The target was a DUF4440 domain-containing protein from the FCB group.

Target sequence: MRLRILAVGLVLVTGPGQAQEVDQEPSVELPAALARVLTDYEAAWRRGDAAGLARLFVEDGFVLSPRLPPIRGRGRIEEHYAGDGSTLLLRAIAYATEGSVGYVIGGYRYRKGPDVGTFTLTLQRAPGGRWLIVSDMDNSDRPRAR

Starting binder sequence: NPMIDMIYKMNKEDQAELLAEFQEQLAEAQALNKQATARLGALMAQDDNSPAEEAEMSALVGLINELHTARTELKVYIFILKELQA

Predicted complex (target, then binder):
């Protein structure tokens, strides 16, 4: 039985006419402690550091991906990120905090240019002031292949 | 999710075969992701890029994004299959 999730054919796709490299609006300025969450995420992702990524979450945190059941718990999140990594640029679009709860809405991309997806982080501030991720919801812009 | 629905309907032998196939596909996708990421990073580190290099960078971004989607899906399917085999 052979089912292939990814049909890998290396075809150099040139996107004429629609391939304008338009840089996005800059990231909104975040308070330093929220900005640290995004920069730590970028750094861990670029390093392929699954343990580092998982430590950004609360113990009972969530990774939410399109059309998939949730990945729940720091241990499961670490397993989920194992072997991952790429260039990653995160852009903040909006945020708010109230007491020990907050959120960041953002976009992600792999180089300068338009975001390839958007995300929402819900956040909780630990004692000592560090913000941790309660949920990381991915909203990929890519059309679904059928 | 149709793939997940199908996985739950399969017998244990078919599930084990699919698990092995998905593990192989994940390893392939991870290796390709590492290669594409390294190439994109090298091009981004240059002071400038030719038009051919810019086209290659655009293609690499698309590939990395597709690999991210595929790897994410495979990991969830593999997790489910492993639980069903236990």
């Amino acid at each position: 039985m052979r089912l292939r999730i990814l049909a890998v054919g290396l075809v150099l796709v040139t996107g004429p006419g629609q391939a304008q490299e338009v840089d996005q609006e800059p990231s909104v300025e975040l308070p330093a402690a929220l900005a640290r969450v995004l920069t730590d995420y970028e750094a861990a992702w670029r390093r392929g550091d699954a343990a580092g990524l998982a430590r950004l979450f609360v113990e009972d945190g969530f990774v939410l991906s399109p059309r998939l059941p949730p990945i729940r718990g720091r241990g499961r999140i670490e397993e989920h990120y194992a072997g991952d990594g790429s260039t990653l640029l995160l852009r903040a679009i909006a945020y708010a905090t109230e007491g020990s709860v907050g959120y960041v809405i953002g976009g992600y991309r792999y180089r300068k240019g338009p975001d390839v997806g958007t995300f929402t982080l819900t956040l909780q501030r630990a004692p000592g002031g560090r913000w941790l991720i309660v949920s990381d919801m991915d909203n990929s812009d890519r059309p679904r292949a059928r | 999710n149709p793939m997940i629905d199908m996985i739950y309907k399969m017998n244990k032998e078919d599930q084990a075969e699919l698990l092995a196939e998905f593990q192989e596909q994940l390893a392939e996708a991870q290796a390709l992701n590492k290669q594409a990421t390294a190439r994109l990073g090298a091009l981004m580190a240059q002071d400038d890029n030719s038009p051919a290099e810019e086209a290659e960078m655009s293609a690499l971004v698309g590939l990395i994004n597709e690999l991210h989607t595929a790897r994410t899906e495979l990991k969830v399917y593999i997790f489910i299959l492993k639980e069903l085999q236990a």

All structures and effects on binding described here were computational predictions, not measurements.

The first variant carried T72N in binder helix 3, where the threonine had only grazed target S65, L68 and H80. It ranked higher and became the running best. N72 rested against target H80 and hydrogen-bonded to it, suggesting that the longer amide reached a partner the threonine could not.

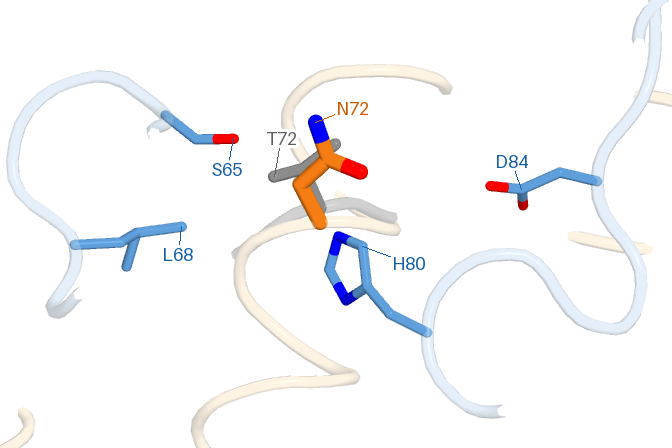
T72N near target S65, L68, H80 and D84, with the old side chain gray, the new one orange and target residues blue. Throughout, dashed lines are the polar contacts of just the one model drawn; the text counts only contacts that most of the models share.

E24K, N33E and E54K were tried together. Binder E24 had brushed target R2, N33 had hydrogen-bonded to the backbone of target G85, and E54 had formed a salt bridge with target R111. The combination was computed to be strongly unfavorable. The binder moved, neither lysine held a contact, and E33 only skimmed target S86. Losing the polar bonds and placing lysines near arginines may both have contributed.

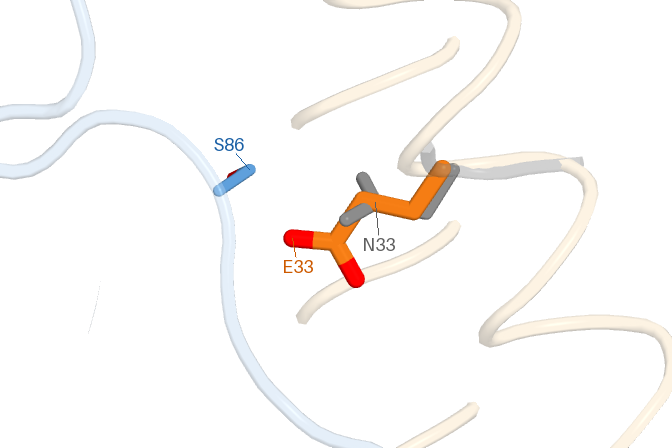
N33E beside target S86, with the old binder overlaid on the new pose.

The next variant combined M6V, E73V and F79D. Binder M6 had lain against target L3, E73 against target L68 with a salt bridge to R67, and F79 against target R76. It ranked far lower, and no reliable complex was predicted. Nonpolar surface and a charge pair were removed together, so no single cause could be assigned.

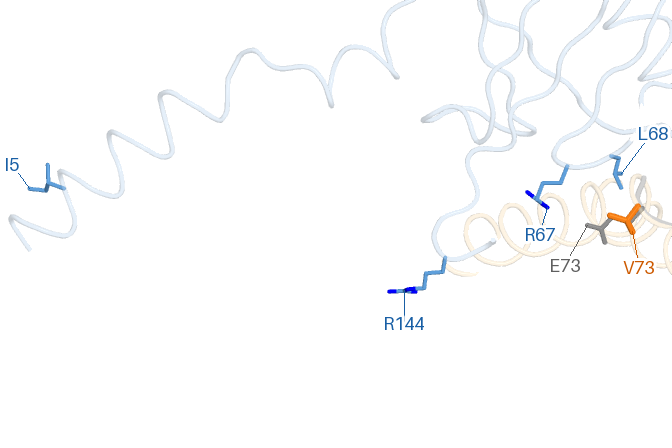
E73V with target I5, R67, L68 and R144.

S58D and V61S altered helix 3, where S58 had lightly touched target R111 and V61 had contacted target Y110 and R111. The pair was predicted to be advantageous and entered the running best. In a shifted pose, D58 formed a salt bridge with target R111, which S61 also touched. The added charge pair was a plausible reason, although neither substitution was tested alone.

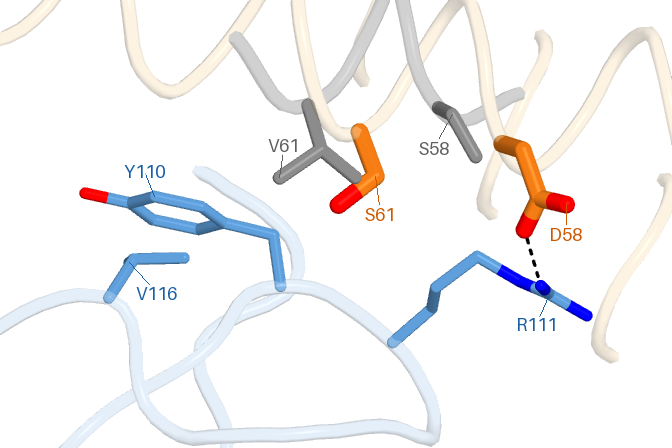
V61S and S58D with target Y110, R111 and V116.

L40W, S61Q and R71H replaced binder residues that had, respectively, leaned on target T87, leaned on target R111 and formed a salt bridge with target D84. This set was predicted to be severely damaging and gave no trustworthy pose. The larger side chains at binder positions 40 and 61 may have crowded the interface.

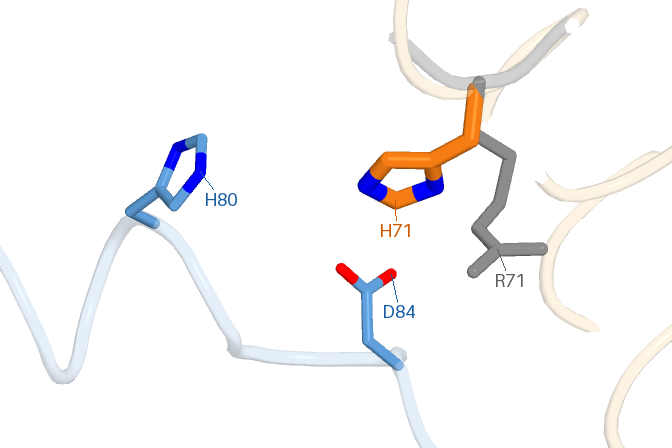
R71H near target H80 and D84, overlaid on the earlier design's pose.

L40A by itself shortened the helix 2 leucine that lay against target T87. The variant ranked lower. Alanine scarcely reached that threonine, suggesting that the leucine supplied useful nonpolar contact.

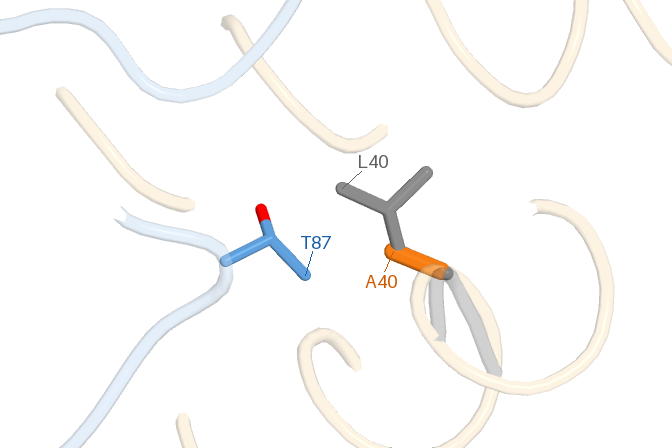
L40A beside target T87, with the old binder overlaid on the new pose.

Another variant joined L40F, E66Q and V76I. Binder L40 had contacted target T87, E66 had grazed target R142, and V76 had rested on target R67 and L68. It was computed to be highly unfavorable, with the binder's placement left uncertain. Extra bulk at binder position 40 or 76 was a possible cause.

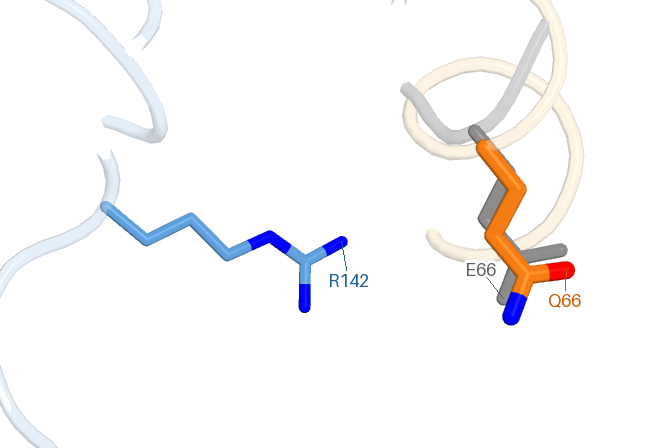
E66Q near target R142, overlaid on the earlier design's pose.

Q30F, R71M and N72Q followed. Binder Q30 had hydrogen-bonded to the backbone of target A82 and touched G83, R71 had paired with target D84, and N72 now hydrogen-bonded to the backbone of target P66. The variant ranked much lower. F30 lay against target A82 and G83, M71 hardly met target D84, and Q72 only brushed target P66, D138 and S140. The polar bonds at these positions had vanished, which probably mattered collectively.

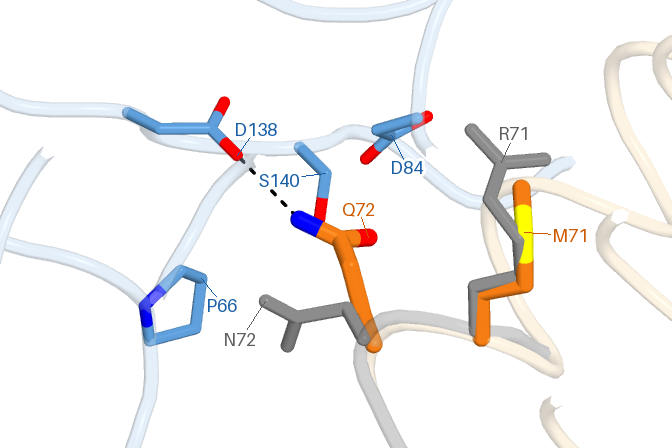
N72Q and R71M with target P66, D84, D138 and S140, the old binder overlaid on the new pose.

T37V, L40D and F79L changed binder residues that had contacted, respectively, target S86, target T87, and target L68 and P69. The prediction was heavily damaging, with no dependable binding arrangement. A charge in place of the leucine may have been costly, but it was not isolated.

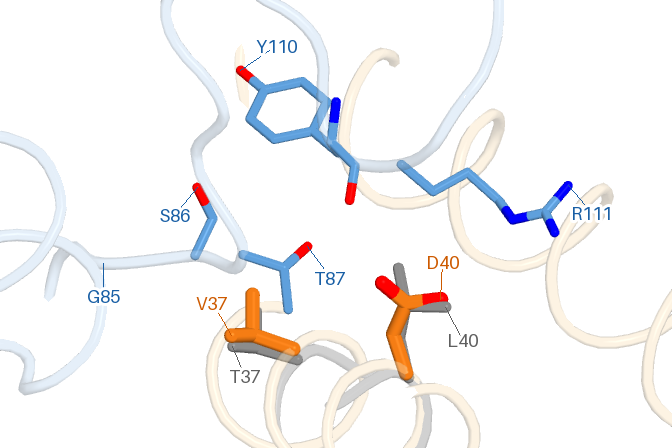
T37V and L40D with target G85, S86, T87, Y110 and R111, overlaid on the earlier design's pose.

N33H replaced the helix 2 asparagine that hydrogen-bonded to the backbone of target G85. It was computed to be unfavorable. H33 merely skimmed target G85 and S86, and as the binder moved, its Q30 also lost the bond to target A82. Like glutamate earlier, histidine apparently could not reproduce the small amide's fit against this loop.

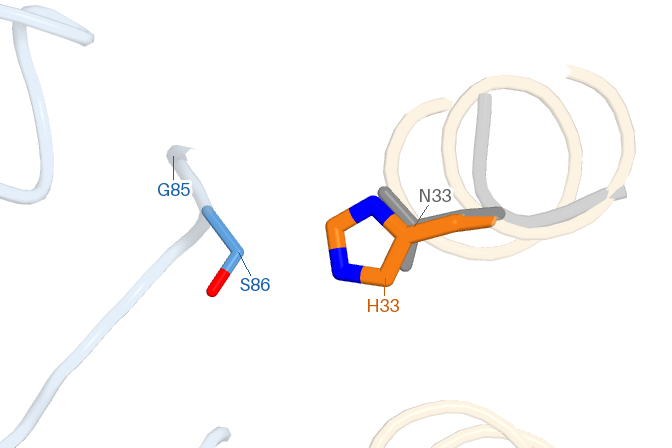
N33H beside target G85 and S86, with the old binder overlaid on the new pose.

P51E, R71M and F79R all fell in helix 3. Binder P51 had made no lasting target contact, R71 had paired with target D84, and F79 had lain on target L68 and P69. The variant ranked higher and took over as the running best. E51 remained free of the target, M71 rested against target D84, and R79 sat near the like-charged target R76. These contacts did not explain the gain. It may have come from the altered pose, in which binder N1 hydrogen-bonded to the backbone of target R67, binder I4 met target P69, and binder T37 hydrogen-bonded to target S86.

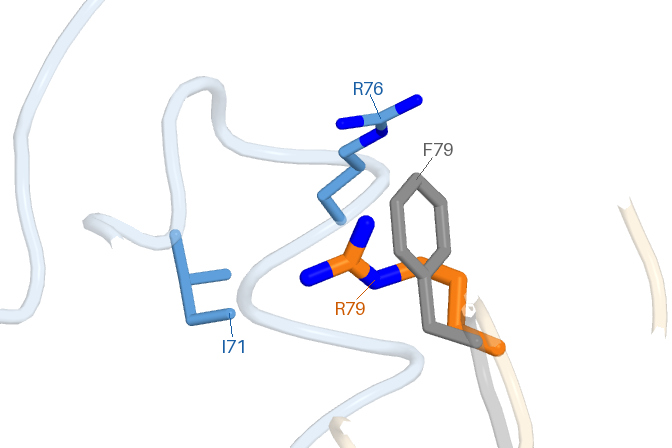
F79R with target I71 and R76, the old binder overlaid on the new pose.

E54K was then paired with E66R. Binder E54 had held target R111 through a salt bridge and a backbone hydrogen bond, while E66 had grazed target L6. Together they were predicted to be very damaging. In a displaced pose, K54 made only slight contact with target R111, and R66 with target L10 and V13. Both variants containing E54K fared badly, consistent with a need for negative charge here, though neither isolated it.

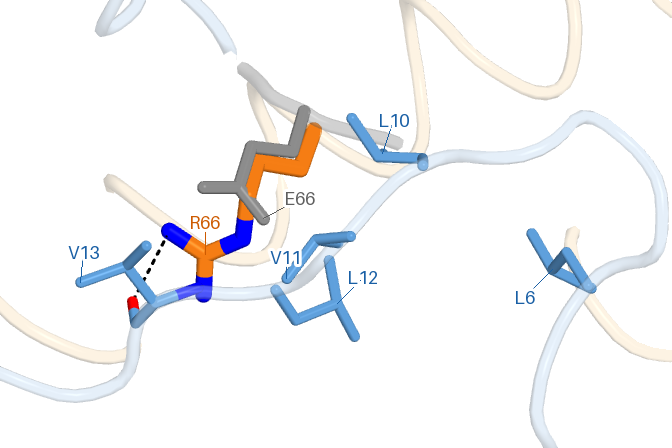
E66R with target L6, L10, V11, L12 and V13.

Q30R exchanged the helix 2 glutamine that hydrogen-bonded to the backbone of target A82. This variant ranked lower. R30 kept that bond, so the contacts left the decline unexplained.

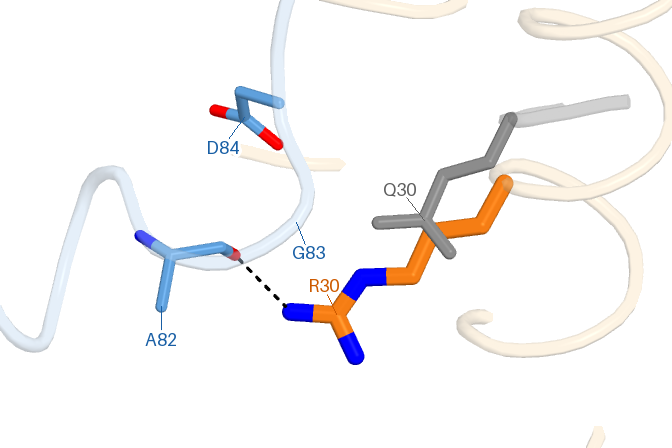
Q30R with target A82, G83 and D84.

N65W, N72F and K75M came next. Binder N65 had contacted target Y110 and V116, and N72 had hydrogen-bonded to target H80. Binder K75 had bonded to the backbone of target H80 and A82 and formed a salt bridge with D84. The set was computed to be strongly unfavorable, and no credible complex emerged. The nonpolar replacements probably dismantled the polar network around target H80.

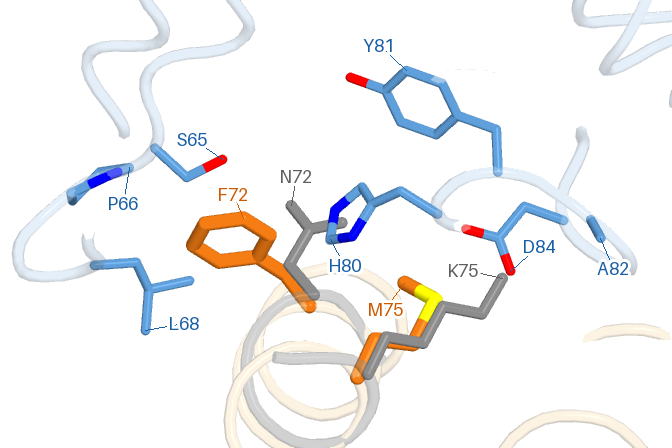
K75M and N72F with target S65, P66, L68, H80, Y81, A82 and D84, overlaid on the earlier design's pose.

E66F and R79W replaced a glutamate that brushed target L6 and the arginine near target R76. The pair ranked lower. F66 found no stable partner, while W79 settled against target P69. The binder shifted and its N1 and I4 lost their contacts, possibly because the tryptophan competed with I4 for that proline.

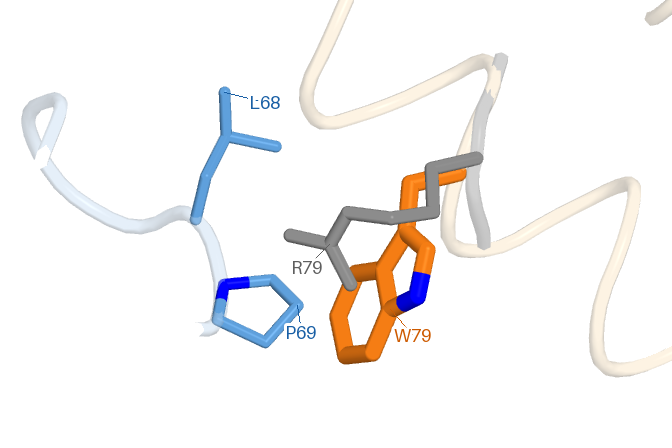
R79W with target L68 and P69, the old binder overlaid on the new pose.

R79E reversed the binder charge lying near target R76. It was predicted to be severely damaging. E79 formed no salt bridge with that arginine and instead lay on target P69, while binder N1 and I4 again lost their contacts. As with tryptophan, displacement of the binder's N-terminus may have outweighed any relief of repulsion.

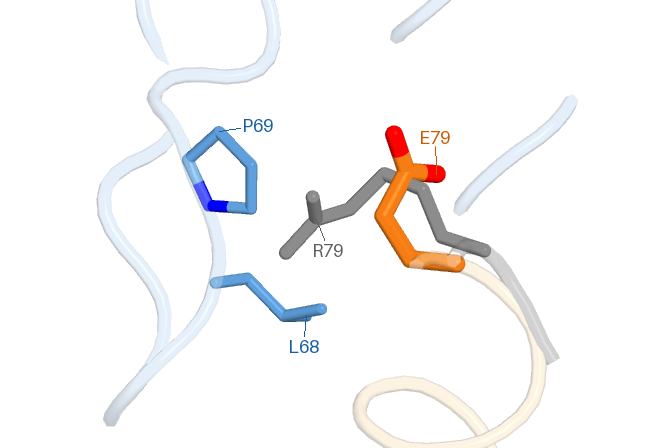
R79E with target L68 and P69, the old binder overlaid on the new pose.

I64V and M71S shortened helix 3 residues that rested on target Y110 and D84, respectively. The pair was predicted to be tolerated, ranking about level, and the running best was retained. The pose changed, but V64 still contacted target Y110 and S71 grazed target D84, suggesting that neither position depended on its full bulk.

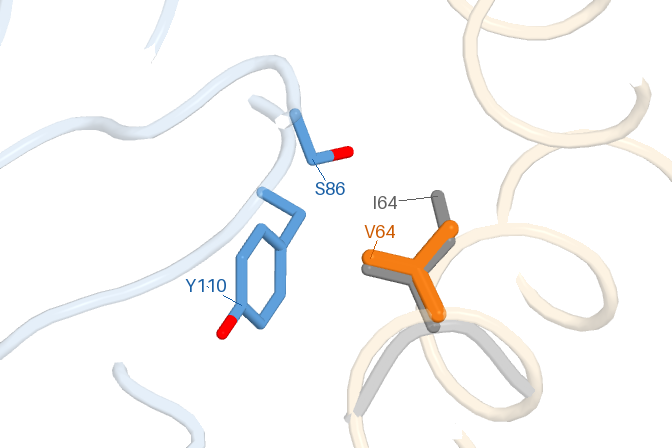
I64V with target S86 and Y110.

The best design overall carried P51E, S58D, S61 in place of valine (V61S), R71M, T72N and F79R. It ranked far higher than the start, and its interface was predicted with confidence.

Final binder sequence: NPMIDMIYKMNKEDQAELLAEFQEQLAEAQALNKQATARLGALMAQDDNSEAEEAEMDALSGLINELHTAMNELKVYIRILKELQA

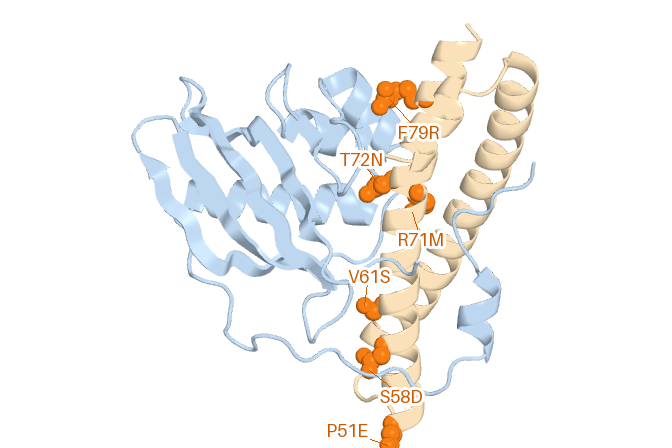
The final complex, with the target pale blue, the binder pale orange and the side chains that differ from the start as orange spheres.

The predictions favored a binder with acidic E54 and D58 facing target R111, and with polar groups along target H80 to G85, supplied by binder Q30, N33, N72 and K75. Single substitutions supported glutamine at binder position 30, asparagine at 33 and 72, leucine at 40 and, despite the nearby positive charge, arginine at 79. Nonpolar binder residues, including M6, L18, F22, L67 and L74, covered target L3, I5 and L6, although their individual contributions were not tested. Binder positions 64 and 71 accepted smaller side chains, and the salt bridge from position 71 was dispensable in the best design. The predictions argued against shortening L40, placing histidine at binder position 33 or arginine at 30, and putting glutamate at 79. With less certainty, because these changes came in groups, they also disfavored lysine at binder position 54, aromatic or acidic residues at 40, and nonpolar replacements at 72 and 75.